The target is the ATP-dependent Clp protease adapter protein ClpS from the Sinorhizobium/Ensifer group.

Target sequence: MSDNEVAPKRKTRVKPKLERPRLYKVILVNDDYTPRDFVVMVLKAIFRMSEEAGYRVMMTAHKLGTSVVVVCARDIAETKAKEATDLGKEAGFPLMFTTEPEE

Starting minibinder sequence: EFKGPEALFVELPGVFPSKDDLLERVDEVFEEFGIDPDDATVSYYKEYNVSFVIFNNPDLEDDFDDILEALQ

Predicted starting complex, target first:
Amino acid sequence: MSDNEVAPKRKTRVKPKLERPRLYKVILVNDDYTPRDFVVMVLKAIFRMSEEAGYRVMMTAHKLGTSVVVVCARDIAETKAKEATDLGKEAGFPLMFTTEPEE
Amino acid sequence: EFKGPEALFVELPGVFPSKDDLLERVDEVFEEFGIDPDDATVSYYKEYNVSFVIFNNPDLEDDFDDILEALQ
């Protein structure tokens, strides 16, 4: 008698889907209190921008409300955004860097 | 718009091995210019080599360039 038993598939684990890591934007948010030169200093120190690139990013946020600072891995983006925001807070400014998924 | 309050912001150049070294340099300048330490905030972030001073006394505005030069 042929055996129609389904061979037990040992499925002790579900093979995870291989996905490319999602990248995250770090976003500079404009405010009315943080000095322009302080913003540029933060961009140079924490995000390794040149003075010229930092000025352009700062001016974009100044004019448009926000500016994308960098796109990178999630843990790096969140760490850098928090460090930059905390630097502004220490100085007494409402400077804010946020993160969001790219796409 | 990014602006500032009237606080004067100075980024300090150079590398300080510790916050104590930074404060020693800043205290020398404060004594030279008669600056009350309570009129300033001094910050140090070693990981990024970021050091700055914010002055909350607008009377220092006229001396600001000389204070900046002395801090450098």

All structures and outcomes here are computed, so statements about binding describe predicted interface quality, untested by experiment.

The first candidate, F9S in the binder's first strand, is predicted to be neutral. Phe9 lies against the target's Asp37, Phe38 and Met41, whereas serine reaches only Asp37, with a hydrogen bond. That bond and a new salt bridge from binder Glu11 to target Lys44 may offset the lost packing. The starting design remains the parent, the best design so far and the basis for the next change.

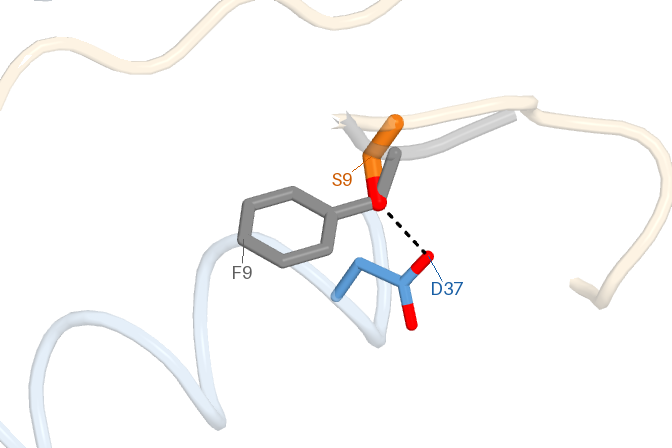
F9S beside target Asp37, with the old binder overlaid on the new pose; in close-ups the old side chain is gray, the new one orange and target residues blue. Only one of the repeated predictions is pictured each time, with dashes for its possible hydrogen bonds; the text counts only contacts that most of the models share.

F2L+F9I, in the N-terminal loop and first strand, is predicted to be deleterious. In the parent, Phe2 nestles in a pocket that includes target Leu28, Val39, Met58 and His62. The candidate cannot be placed reliably on the target, and the effects of removing each ring cannot be separated.

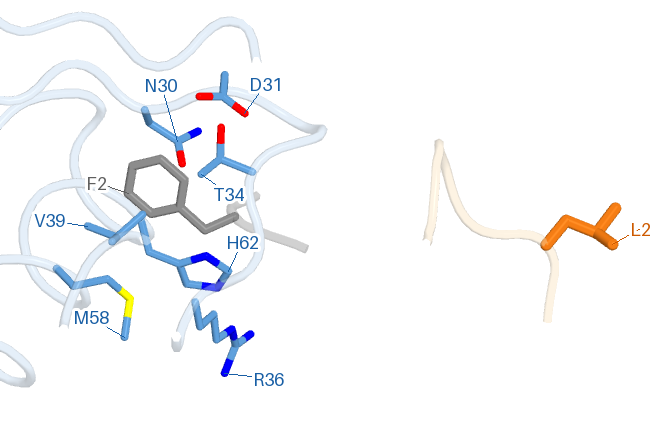
F2L overlaid on the parent's pose, among target residues including Val39, Met58 and His62.

With V50F, in the third strand, predicted affinity decreases. Val50 rests against target Met41. A bulky ring may crowd this spot, though there is no dependable model of the complex to confirm it.

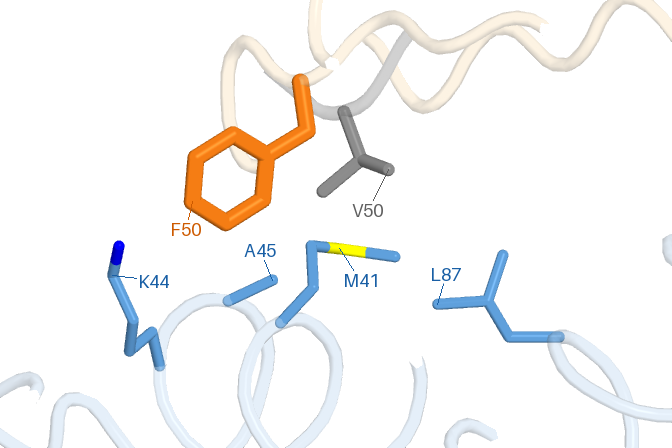
V50F with target Met41, Lys44, Ala45 and Leu87.

F2L alone is predicted to be neutral. Leu2 leaves the pocket and only grazes target Gly92 and Pro94, while binder Ala7 gains contact with target Phe93. The contacts do not explain why vacating the pocket costs so little here.

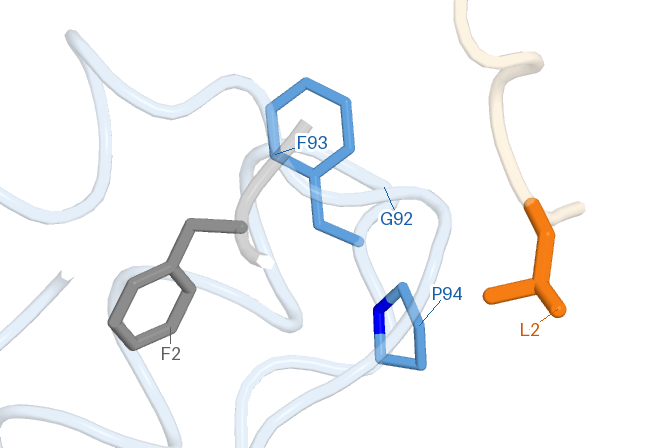
F2L near target Gly92, Phe93 and Pro94, with the old binder overlaid on the new pose.

F52V, in the third strand, leaves predicted affinity about the same. Phe52 touches target Phe38, Met41, Leu87 and Ala91, and the smaller valine keeps only Phe38. New interactions of binder Tyr45 and Tyr48 with target Leu87 may compensate.

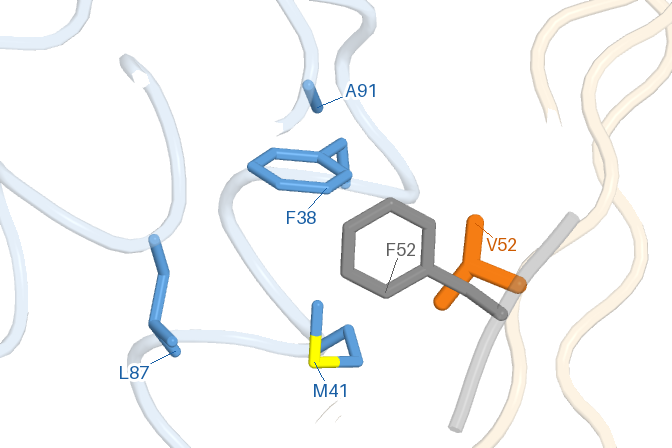
F52V with target Phe38, Met41, Leu87 and Ala91.

E1G, at the N-terminus, is predicted to be beneficial. Glycine gives up the glutamate's contact with target His62 but keeps the backbone hydrogen bond to target Asp32. The gain plausibly comes from removing a negative charge near the target's acidic Asp31 and Asp32. This candidate becomes the parent.

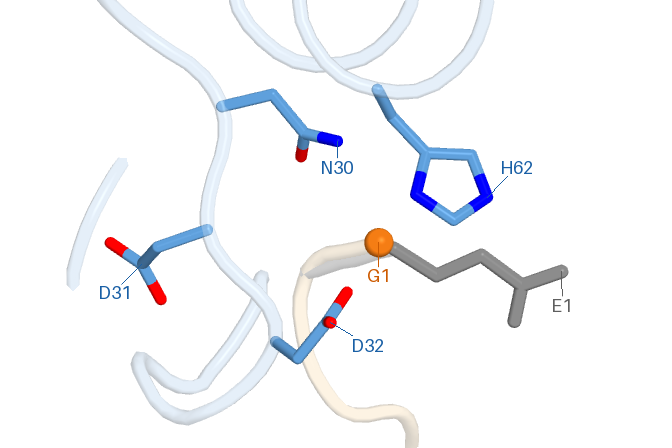
E1G with target Asn30, Asp31, Asp32 and His62.

F2N lowers predicted affinity. The small, polar asparagine only brushes the pocket's edge, losing both the ring's hydrophobic contacts and the backbone hydrogen bonds at this position. Binder Gly1 and Lys3 also lose their bonds to target Asp32 and Thr34, suggesting that a seated Phe2 holds its neighbours in place.

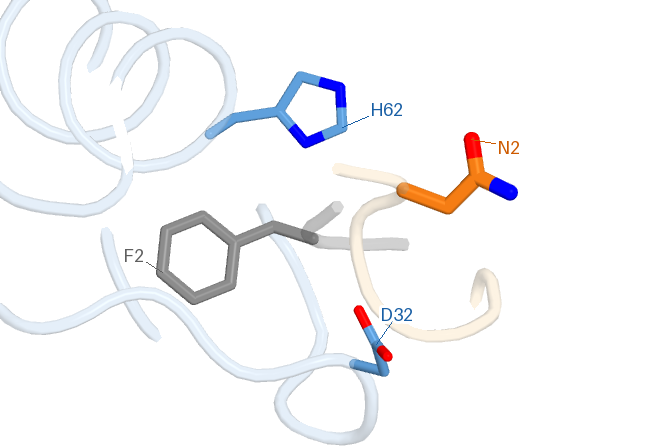
F2N near target Asp32 and His62, with the old binder overlaid on the new pose.

With S43Y, in the second strand, predicted affinity increases. Ser43 scarcely reaches target Glu90, while the longer tyrosine lies against target Ala91. Covering this nonpolar surface may outweigh the loss of binder Tyr48's contact with target Ala45 and its hydrogen bond to target Glu83. S43Y joins E1G in the parent.

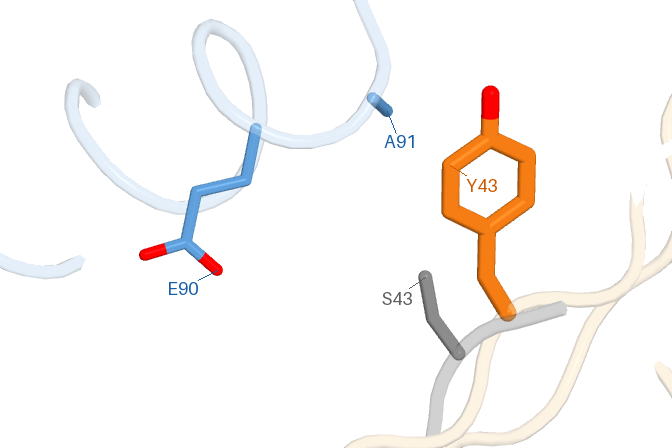
S43Y with target Glu90 and Ala91.

K3L+F9M, in the N-terminal loop and first strand, is predicted to be deleterious. Leu3 preserves the lysine's backbone hydrogen bonds to target Thr34 and Arg36 and adds packing nearby. Met9 loses the ring's contacts with target Pro35 and Met41, which makes it the likelier cause, although neither change is tested alone.

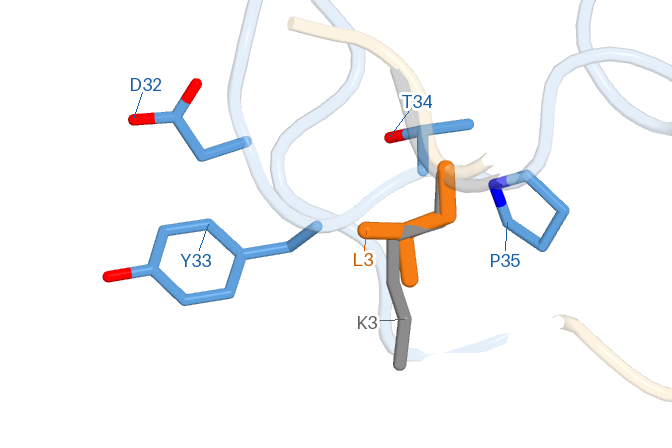
K3L with target Asp32, Tyr33, Thr34 and Pro35.

Y45N, in the second strand, sharply decreases predicted affinity. Tyr45 sets its ring against target Leu87 and hydrogen-bonds to target Glu90. Asparagine does neither and merely skims target Ala45. Binder Phe9, Glu11 and Tyr43 lose contacts too, so the tyrosine probably helps position the whole sheet.

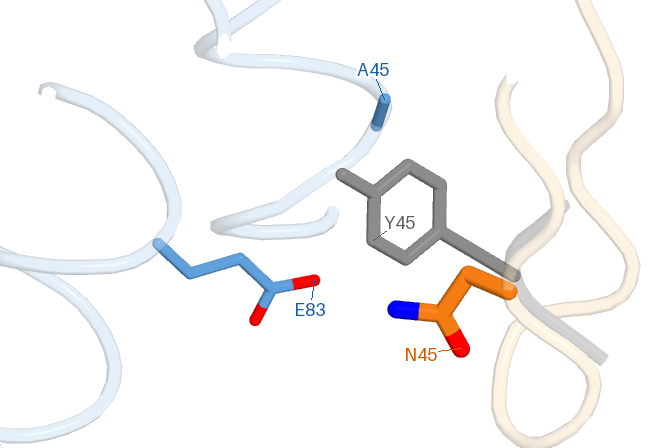
Y45N near target Ala45 and Glu83, with the old binder overlaid on the new pose.

A7V, in the loop before the first strand, is predicted to be deleterious. Both residues touch target Pro35, but with valine, binder Phe9, Glu11 and Phe52 lose contact with target Pro35, Met41 and Ala91, respectively. The branched side chain may nudge the sheet out of place, despite a new hydrogen bond from binder Tyr43 to the backbone of target Ala91.

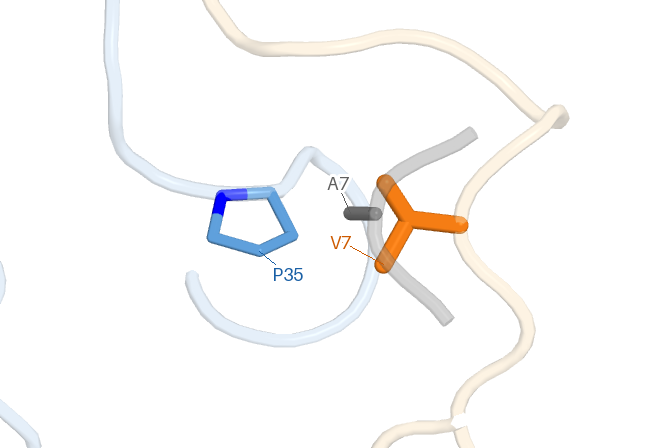
A7V beside target Pro35.

G4W, in the N-terminal loop, brings a large decrease in predicted affinity. Gly4 hardly meets target Arg36, whereas tryptophan lies against it, so the contacts do not explain the loss. The loop may need glycine's small size or its freedom to adopt unusual backbone angles.

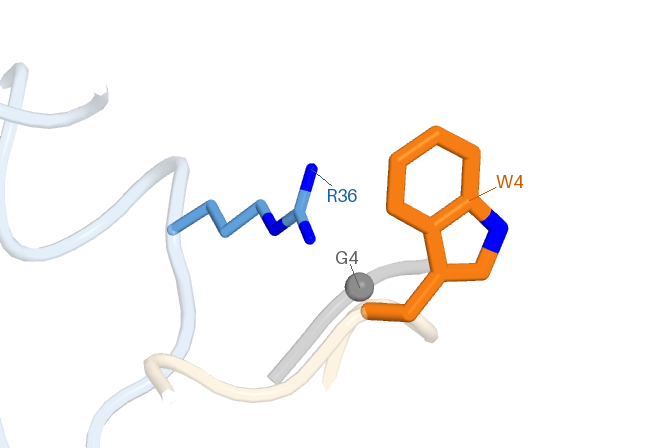
G4W beside target Arg36.

G4N+F52L is predicted to be strongly deleterious. It replaces the same loop glycine along with the third-strand ring that meets target Phe38, Met41 and Ala91. No trustworthy bound arrangement emerges. A need for glycine would fit G4W as well, but either change could be responsible.

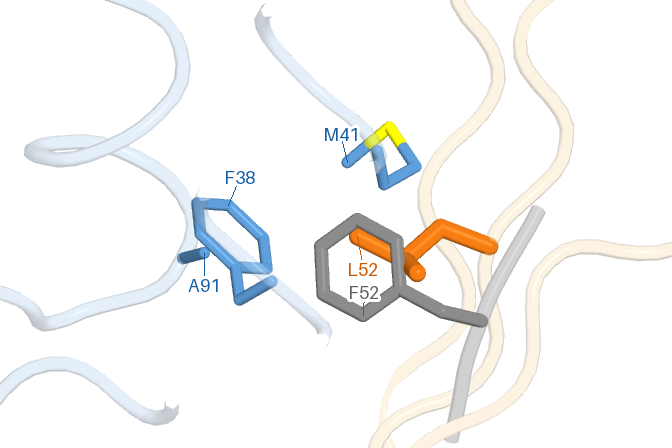
F52L with target Phe38, Met41 and Ala91.

F2L, now on the parent carrying E1G+S43Y, decreases predicted affinity. This time leucine stays in the pocket, keeping the backbone hydrogen bonds and touching target Asp31, Val39 and Met58. It misses Leu28 and Ala61, among other target residues, and so appears to fill the space less well than phenylalanine. The same change is neutral on the starting design, a reminder that an outcome can depend on the parent.

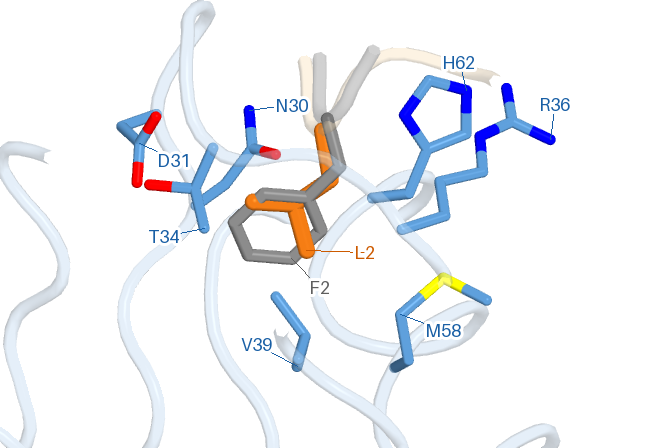
F2L among target residues including Asp31, Val39, Met58 and His62.

For F2L+F9A, predicted affinity decreases steeply. The modelled placement is too uncertain to interpret. Since F2L alone costs less on this parent, trimming Phe9 probably adds to the damage by uncovering target Pro35, Phe38 and Met41, with no side-chain hydrogen bond like serine's in return.

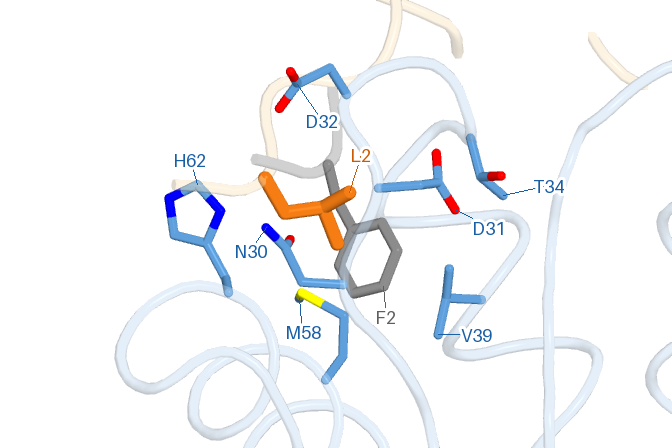
F2L with target residues including Asp32, Thr34, Val39 and Met58.

K3E, in the N-terminal loop, is predicted to be neutral. Glutamate keeps the contact with target Tyr33 and the backbone hydrogen bonds to target Thr34 and Arg36. Tolerance of a charge reversal suggests that this position works mainly through its backbone. The parent keeps Lys3.

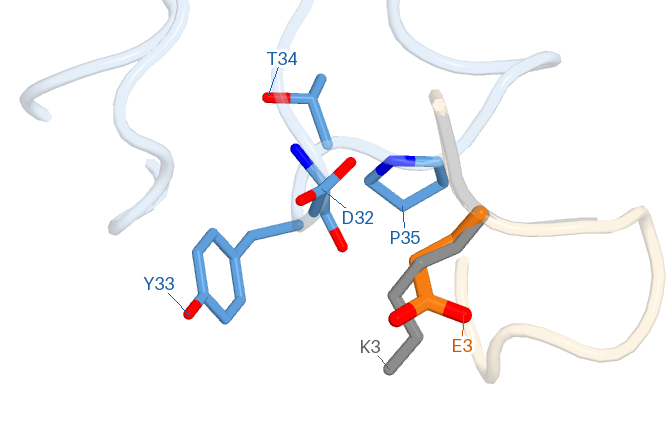
K3E with target Asp32, Tyr33, Thr34 and Pro35.

G1K+L68K, at the N-terminus and in the second helix, is predicted to be strongly beneficial. Lys1 retains the bond to target Asp32, adds a backbone hydrogen bond with target Asp31, and lies along target His62 while bonding to its backbone. Leu68 has no persistent partner on the target, but Lys68 forms a salt bridge with target Asp37. Both changes bring positive charge to an acidic surface, a plausible source of the gain, though their shares are unknown. Both are kept.

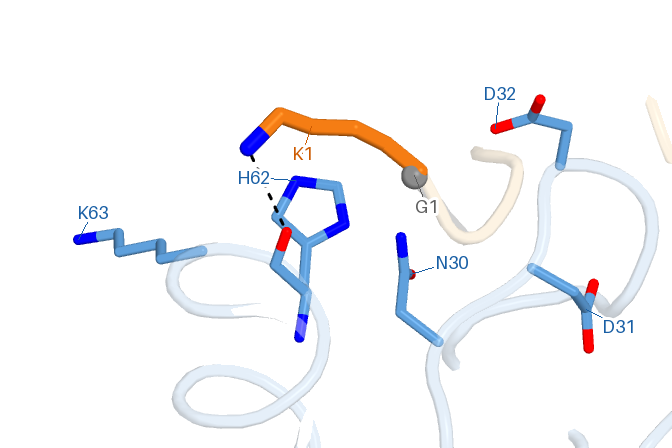
G1K with target Asn30, Asp31, Asp32, His62 and Lys63.

The best design overall is E1K+S43Y+L68K relative to the start, with a confidently modelled interface and much higher predicted affinity.

Its sequence: KFKGPEALFVELPGVFPSKDDLLERVDEVFEEFGIDPDDATVYYYKEYNVSFVIFNNPDLEDDFDDIKEALQ

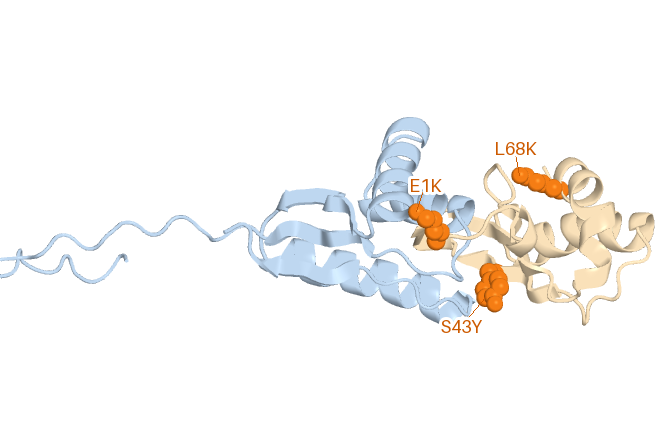
The final complex, with the target pale blue, the binder pale orange and the side chains of E1K+S43Y+L68K as orange spheres.

For this target, the predictions favor an N-terminal loop that seats Phe2 in the pocket lined by target Leu28, Val39, Met58, Ala61 and His62, while the backbone of binder residues 1 to 3 hydrogen-bonds around it. Position 3 accepts either charge. Lysines at binder positions 1 and 68 are favored as a pair, near target Asp31, Asp32 and Asp37.

On the binder's sheet, they favor Tyr45 against target Leu87 and Glu90, and Tyr43 against target Ala91. Binder Phe9, Val50 and Phe52 cover the hydrophobic patch around target Phe38 and Met41, although the starting design tolerates either Ser9 or Val52.

The predictions argue against glutamate at binder position 1, asparagine at 2 or 45, and replacing Phe2 and Phe9 together; leucine at 2 is neutral at best. They also disfavor extra bulk at the binder's Gly4, Ala7 and Val50, where the small original residues fare best.